The target is the putative substrate-binding protein of a zinc (Zn2+) ABC uptake transporter from Coprothermobacter, or possibly one domain of it.

Target sequence: MSCTRRESVSQVAVLGSPAYAVTSEIAAEGEIVNATPLGSDPHYMEFTSSVARVLEQSKAVIALGASADRKMVSELSKPKLFLLPEGLEDPHVWLSPKRVLAWVPQIQSFLDEQFPNTKNVHAQNAEKFMAALQELDANFEKLRGYCFVTQHPAFTYVEQDYGWRVLGTLEVGEAEISPKQLTALMEALKSEQNCLLLLNPYEPSKTAEMLSEQLGLPSVDFDILEVATRSYSSIMAENIDGVLHALRQ

Starting binder: SREERVAGMTPEERAADAEQEYQERLWQQALDRLNEVNRLRRAGDTAGNRAEIARLERQIDRLLAGQVEDDRREFAAVAELFDEFAAQ

The predicted pose of the binder on its target:
């Protein structure tokens, strides 16, 4: 225990599961620690003593910065990098490989400043990660014009960058789809031929089950990285491969 | 957030908001029963299935009894849409 206590002081803390999943693609082993709250909902308004302790014990912080996490991190007297601007209605920027490509030089430069002795590792990892992101970008582009229904309203940037057509979401704001919204979605689905339902693998949805069963709407899991414990490249490759496979059926 | 919005409400506004959430939950529970009714209809026309359908339809009626007319109309529309998709 005593020899591991100093690892947090020598590390960059990363707050937010998607920020950690992306940063881990570039960082050398042992350079970062995941500050995302243990055993709690990954959503807003969560500030625990364990999060505060990890942030205080670290030498620098990388965070999403879309909501309450920005205020908390901004109050720290240490280097910090925010990956998102404030005030986004949809903070799920990381679902667009094109947008994550823009993060890579920022993260690499930040890690180079904090860990100058491993710049060559950061550069090698960043090059490999950028190649993976370019492959993801090409695969996401293949689905331009395709119809989707999504469980979470998380695909704003995928629509903007790749022309995916999200016909509706099963969650609107912080609530389940309303009766009027549900009938409007079902009416819209009547004129579509090949819409695919994108499910969150960690949160079952009765509405999604109903749509799949009652309307015959095919579905596939799409992990939006809010509770991700694996690398960004691995999760996103599985996501897009699953979508491409489902559409060949 | 909802917590901030609720904190800014009068007691009368909070009561109305809570009632709406309650009615939304009941509408969803009615939808769950409709889904099961449709499963039973697909499973076959047996005396047992007809009896269970009748029981579930009575539960739907009770769950919708306090709904505003617009939401009862939307429920009927969902039921009709299910039938239309099943016919495809």
């Amino acid at each position: 225990m005593s020899c591991t206590r100093r690892e947090s002081v020598s590390q960059v803390a990363v707050l937010g599961s998607p920020a950690y999943a992306v940063t881990s693609e570039i960082a050398a082993e042992g350079e970062i620690v995941n500050a995302t709250p243990l055993g709690s909902d990954p959503h807003y308004m969560e500030f625990t003593s364990s999060v505060a302790r990890v942030l205080e014990q670290s030498k620098a912080v990388i965070a999403l910065g879309a909501s309450a996490d920005r205020k908390m991190v901004s109050e720290l007297s240490k280097p910090k990098l925010f990956l998102l601007p404030e005030g986004l209605e949809d903070p799920h920027v990381w679902l667009s490989p094109k947008r994550v490509l823009a993060w890579v030089p920022q993260i690499q430069s930040f890690l180079d400043e904090q860990f100058p002795n491993t710049k060559n590792v950061h550069a090698q990892n960043a090059e490999k990660f950028m190649a993976a992101l370019q492959e993801l970008d090409a695969n996401f582009e293949k689905l331009r014009g395709y119809c989707f229904v999504t469980q979470h309203p998380a695909f704003t940037y995928v629509e903007q960058d790749y022309g995916w057509r999200v016909l509706g979401t099963l969650e609107v704001g912080e609530a389940e789809i309303s009766p009027k919204q549900l009938t409007a979605l079902m009416e819209a689905l009547k004129s579509e031929q090949n819409c695919l339902l994108l499910l969150n693998p960690y949160e079952p949805s009765k509405t999604a089950e109903m749509l799949s069963e009652q309307l015959g709407l095919p579905s596939v899991d799409f992990d939006i990285l809010e509770v991700a414990t694996r690398s960004y490249s691995s999760i996103m490759a599985e996501n897009i491969d699953g979508v491409l496979h489902a559409l060949r059926q | 957030s909802r917590e901030e919005r609720v904190a800014g409400m009068t007691p009368e506004e909070r009561a109305a908001d809570a009632e709406q959430e309650y009615q939304e939950r009941l509408w969803q529970q009615a939808l769950d029963r409709l889904n099961e009714v449709n499963r039973l209809r697909r499973a076959g026309d047996t005396a047992g299935n007809r009896a269970e359908i009748a029981r579930l339809e009575r539960q739907i009626d009770r769950l919708l009894a306090g709904q505003v007319e617009d939401d009862r109309r939307e429920f009927a529309a969902v039921a009709e849409l299910f039938d239309e998709f099943a016919a495809q």

All structures and effects on binding described here are computed predictions, not laboratory measurements.

## Trial 1: L31V/R42I

What does L31V/R42I, in the binder's helix 2, do to the starting design, our initial reference? It ranks far worse. In the reference, L31 rests against target M210, while R42 forms a salt bridge with target E213 and a hydrogen bond with Q214. The variant cannot be placed reliably on the target. Valine has less reach and isoleucine can make neither polar bond, so either mutation could be responsible.

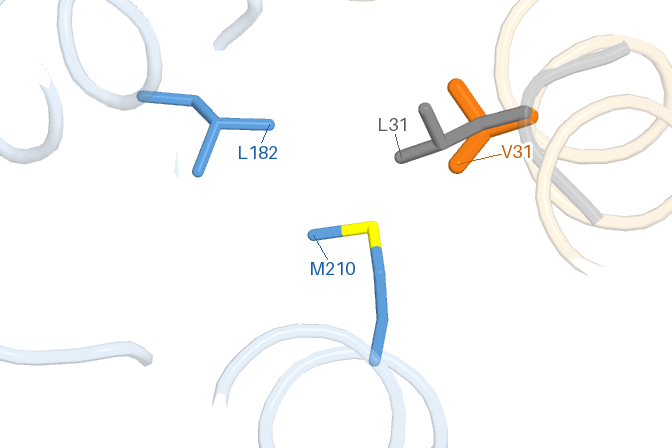
L31V laid onto the earlier pose near target L182 and M210, with the old side chain gray, the new one orange and target residues blue. Throughout, dashed lines are the polar contacts of just the one model drawn; the description keeps to bonds found in a majority of the models.

## Trial 2: E24G/E74N

How does E24G/E74N fare? It ranks better and becomes the reference. Position 24, in helix 2, has no lasting target contact before or after. In helix 4, N74 keeps the glutamate's contacts with target P179 and K180, and its hydrogen bond to T183 now involves backbone. Binder D71 also comes to touch P179. A shorter, neutral side chain may fit better here, but neither mutation is tested alone.

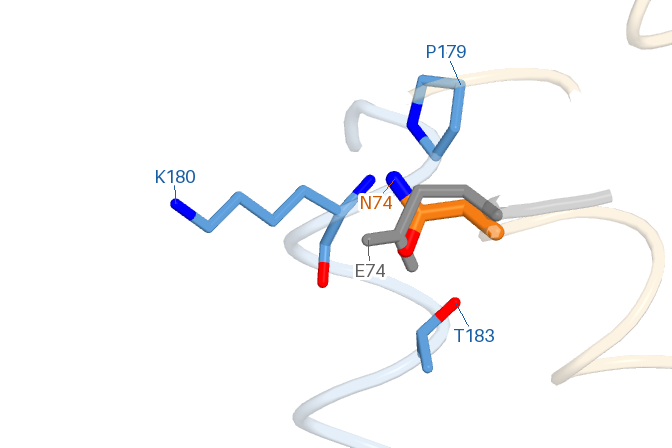
E74N beside target P179, K180 and T183.

## Trial 3: R14Q

Does R14Q, early in helix 2, matter? The ranking stays about the same, and the reference stands. Neither arginine nor glutamine engages the target, which probably explains why the charge is dispensable.

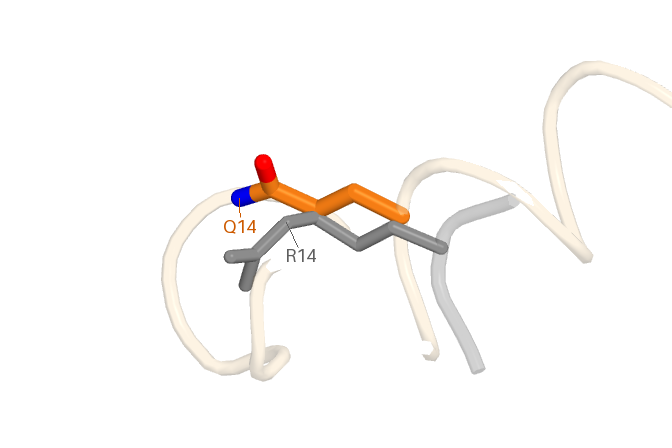
R14Q, with no target residue near enough to draw.

## Trial 4: A15E

What about A15E, one position along? It is predicted to be tolerated, without a gain, and is not kept. Like the alanine, the glutamate stays clear of the target, so its charge has no partner there.

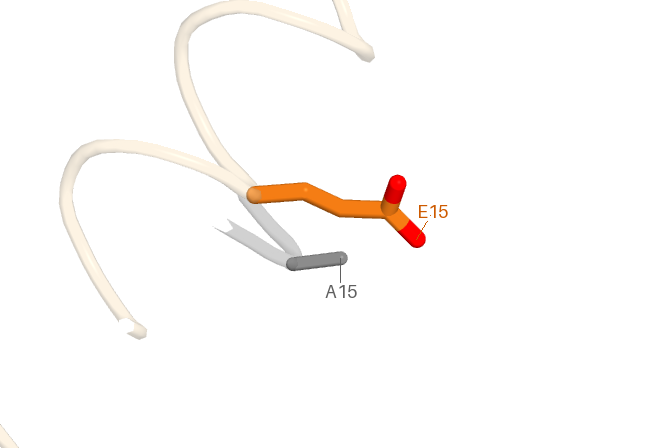
A15E, with no target residue in range of the view.

## Trial 5: R39E/L81S/F85I

What follows from R39E/L81S/F85I? The variant is a far poorer predicted binder and is dropped. In the reference, R39 in helix 2 pairs with target E213. In helix 4, L81 lies against target M186, E187 and K190, and F85 against L189, K190 and L215. No dependable binding arrangement emerges for the variant. Charge repulsion at E213 and lost hydrophobic bulk are both plausible causes, which this trial cannot separate.

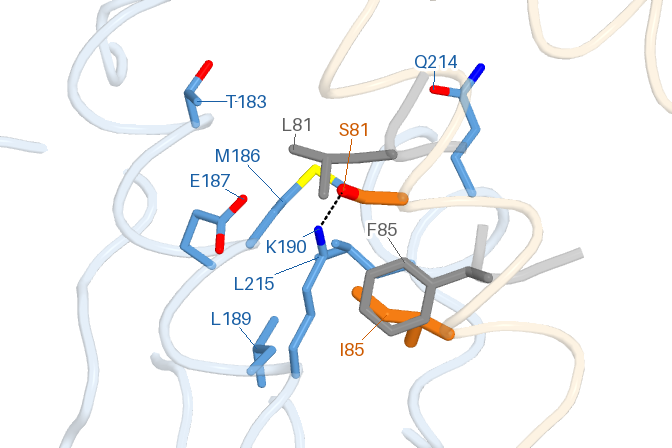
F85I and L81S with target T183, M186, E187, L189, K190, Q214 and L215.

## Trial 6: Q28E

How does Q28E, in helix 2, compare? It ranks lower, so glutamine stays. Q28 sits against E176 in a target loop, whereas E28 only grazes it. The two side chains are nearly the same size, which points to repulsion between the glutamates as the likely cause.

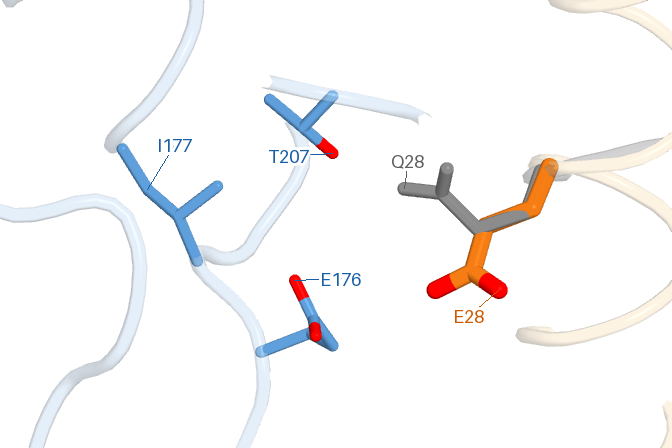
Q28E near target E176, I177 and T207.

## Trial 7: R39K

What does R39K change? Predicted binding is about level, and the reference keeps its arginine. Lysine preserves the salt bridge to target E213 but not the close packing, and binder R42 loses its own salt bridge to E213. The exact set of charge pairs here appears to matter little.

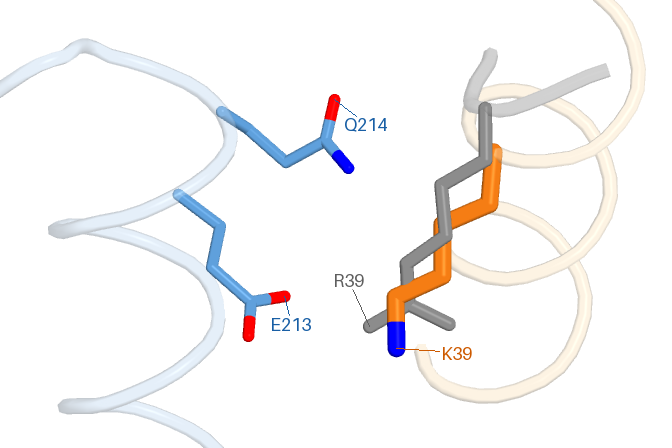
R39K beside target E213 and Q214.

## Trial 8: N35L

What is the effect of N35L, in helix 2? It is predicted to strengthen binding and joins the reference. N35 touches and hydrogen-bonds to target Q214. Leucine keeps that contact, with a hydrogen bond involving backbone, and also reaches target M210 and L211. Covering these hydrophobic residues probably explains the gain.

Nearby, binder W27 gains a hydrogen bond to the backbone of target I177 and a contact with S178, and binder Q28 bonds to target T207. The salt bridges from binder D32 to target K206 and from binder R39 to target E213 disappear, so neither seems essential.

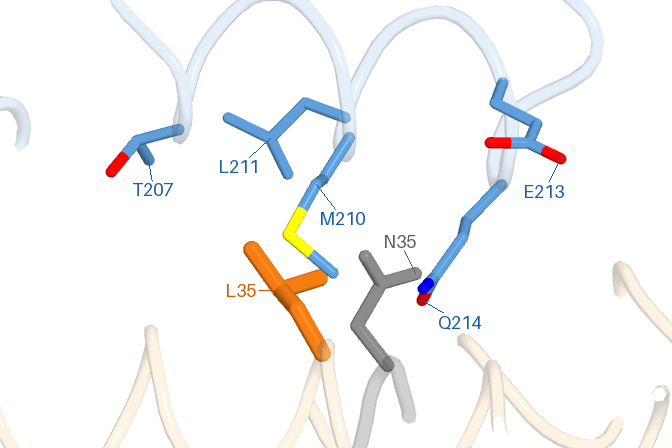
N35L among target T207, M210, L211, E213 and Q214.

## Trial 9: R39A/N74Q/A77S

Where does R39A/N74Q/A77S land? It ranks about even with the reference and is not adopted. R39, by now resting on target M210, loses that contact as alanine. In helix 4, Q74 touches target P179 just as N74 does, and S77 gives up alanine's faint contact with target T183. Binder V78 gains contact with target M186, and hydrogen bonds around Q214 rearrange. The side chain of R39 looks dispensable, though compensating effects are possible.

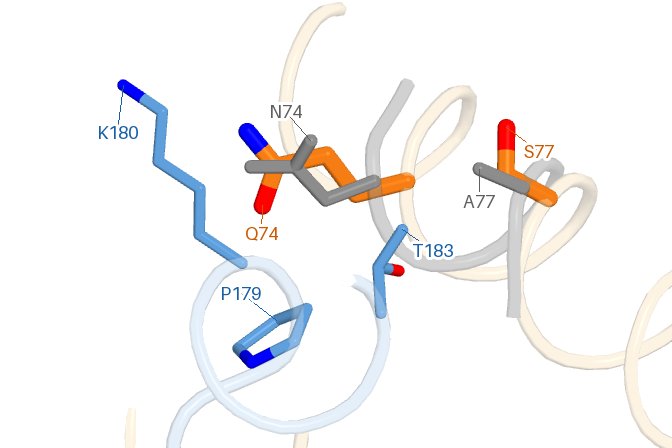
N74Q and A77S near target P179, K180 and T183.

## Trial 10: E12A/W27L/A77R

What comes of E12A/W27L/A77R? This is a better predicted binder, and all three mutations enter the reference. Position 12, in helix 2, remains away from the target. Further along that helix, L27 keeps tryptophan's contact with target P179 but loses those with S178 and L182, and the hydrogen bond to I177. Binder F82 now reaches target L182.

Where A77 only brushes target T183, R77 forms a salt bridge with E187. That may help, although R77 also nears the positive target K190, and binder D32 approaches the negative target E176. No mutation can be credited individually.

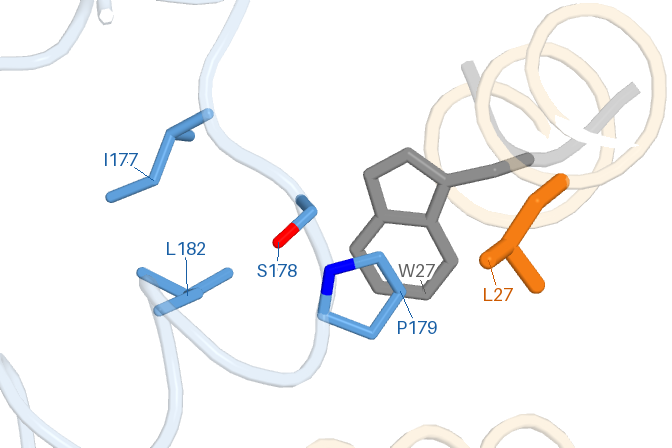
W27L beside target I177, S178, P179 and L182.

## Trial 11: E4A/F82Q

How does the design respond to E4A/F82Q? It ranks far lower, and the reference is unchanged. A4, in helix 1, just skims target S67, where E4 has no lasting contact. F82, in helix 4, nestles among target L182, M186, L211, Q214 and L215. Q82 instead touches M210, the binder shifts, and its L35 leaves target L211. A polar amide seems a poor substitute for a ring in this largely hydrophobic patch.

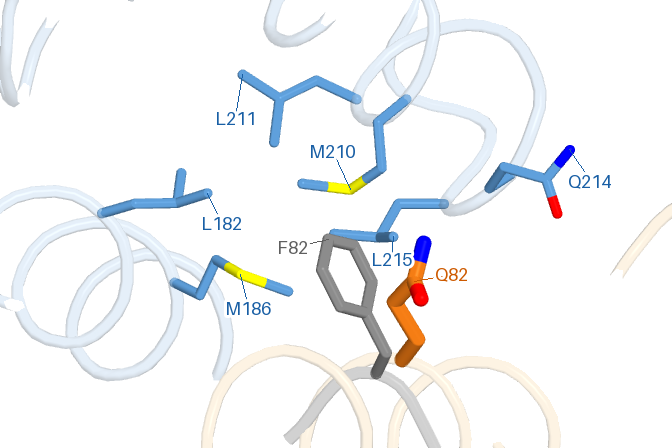
F82Q with target L182, M186, M210, L211, Q214 and L215.

## Trial 12: E21Q/F82Q

And E21Q/F82Q? The pair is predicted to be severely damaging and is discarded. Position 21, in helix 2, is off the interface in both designs. Q82 hydrogen-bonds to target Q214 but loses the ring's hydrophobic contacts. The binder moves again, and its V78 parts from target T183. The new bond apparently cannot replace the lost packing.

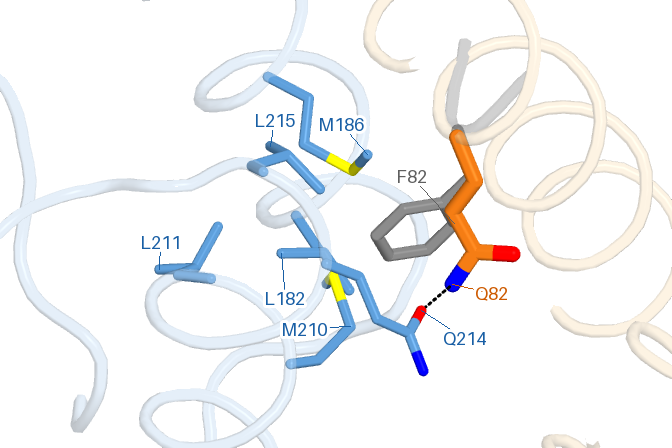
F82Q, from E21Q/F82Q, near target L182, M186, M210, L211, Q214 and L215.

## Trial 13: A30L/D71Y/F82Q

What happens with A30L/D71Y/F82Q? It ranks much worse and is set aside. Neither A30 in helix 2 nor D71 in helix 4 holds the target in the reference, and the variant's placement is too uncertain to read contacts from. Losing the F82 ring is a likely contributor, but the two bulkier side chains could also play a part.

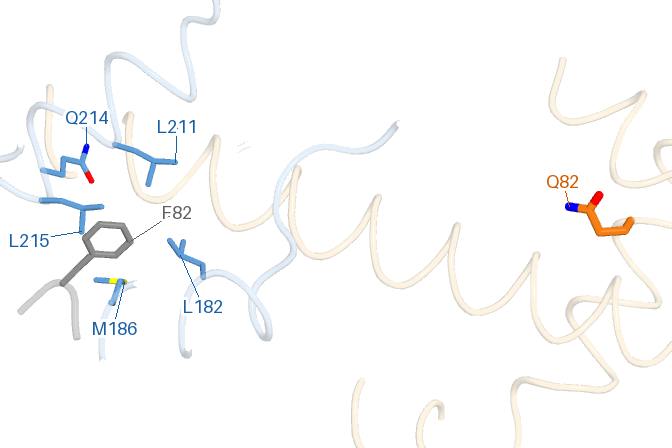
F82Q laid onto the earlier pose, with target L182, M186, L211, Q214 and L215.

## Trial 14: E4A

What does E4A do alone? It leaves the ranking essentially unchanged and is not retained. Neither side chain makes a persistent target contact. This points to F82Q as the source of the loss in trial 11.

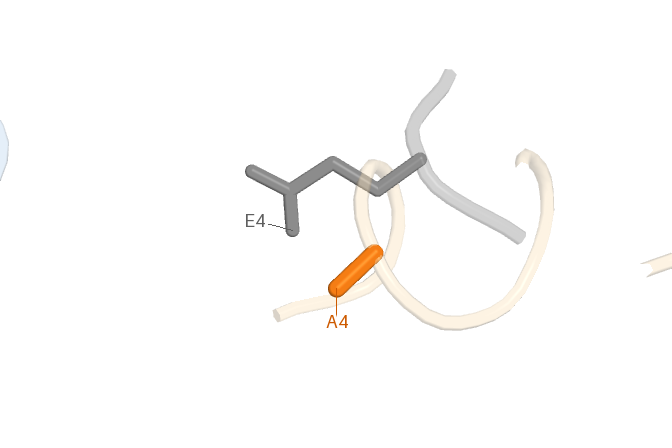
E4A, with no target residue close enough to show.

## Trial 15: T10S/D71Y/F82Q

How does T10S/D71Y/F82Q rank? It comes out about equal, so the reference stays. Position 10, in a binder loop, remains out of contact. Q82 touches target M210 and Q214 in place of the ring's wider patch, and Y71 gains contact with target P179. The binder shifts, its L31 leaving target L182 while its Q20 meets target V172 and hydrogen-bonds to Q181 and the E176 backbone.

These new contacts may offset the missing ring. However, trial 13 also contains D71Y/F82Q, so tyrosine is no reliable rescue, and the contacts do not explain why the trials differ.

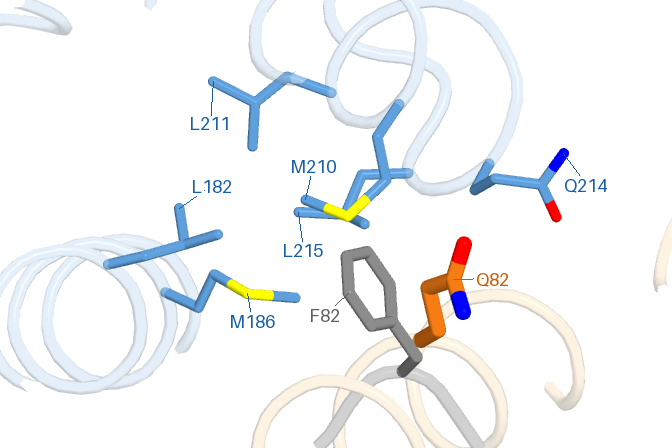
F82Q, from T10S/D71Y/F82Q, with target L182, M186, M210, L211, Q214 and L215.

## Trial 16: L35D/V78I/F82N

What is the result of L35D/V78I/F82N? It is predicted to weaken binding greatly and is not kept. In the reference, L35 covers target M210 and L211, V78 in helix 4 meets target P179, L182 and T183, and F82 fills its hydrophobic patch. The variant has no trustworthy modelled complex. Placing aspartate and asparagine against nonpolar surface is the likely cost, while the effect of the conservative V78I is unknown.

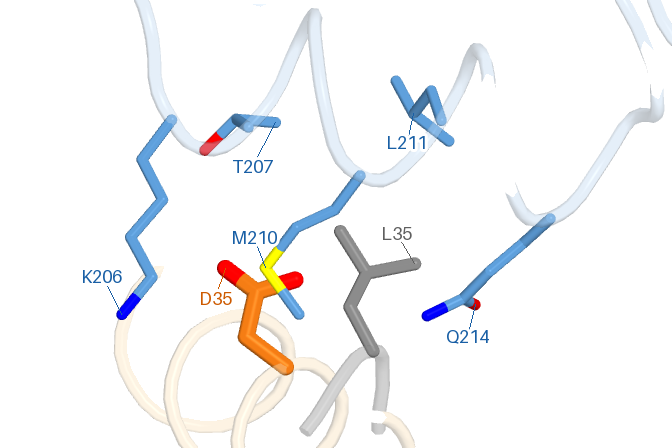
L35D laid onto the earlier pose, near target K206, T207, M210, L211 and Q214.

## What this target wants

The best design is the reference from trial 10, carrying E12A/E24G/W27L/N35L/E74N/A77R. It ranks far better than the start, and its interface is predicted with confidence.

Final binder: SREERVAGMTPAERAADAEQEYQGRLLQQALDRLLEVNRLRRAGDTAGNRAEIARLERQIDRLLAGQVEDDRRNFARVAELFDEFAAQ

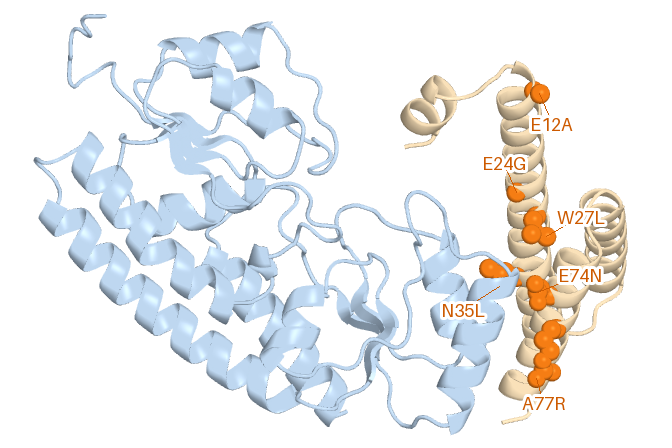
The whole final complex, with the target pale blue, the binder pale orange and side chains that differ from the start as orange spheres.

The predictions favor hydrophobic side chains on binder helices 2 and 4, covering the target's helical surface of P179, L182, M186, L189, M210, L211 and L215. Leucine at binder position 35 has the most direct support, and phenylalanine at 82 is the safest choice there. Binder L27, L31, V78, L81 and F85 complete this face, though none is tested alone.

Around it, the predictions favor neutral glutamine at binder position 28, beside target E176. The best design also places binder N38 and R42 to hydrogen-bond with target Q214, N74 against target P179 and K180, and R77 and E84 opposite target E187 and K190, respectively. Their individual value is unresolved. Binder position 39 accepts lysine and, alongside other mutations, alanine, while the substitutions at 4, 14 and 15 make little difference.

The predictions argue against a negative charge at binder position 28 and against polar replacements at 82, which rank far worse in all but one combination. More tentatively, they disfavor an acidic residue at 35 and smaller side chains at 31, 81 and 85.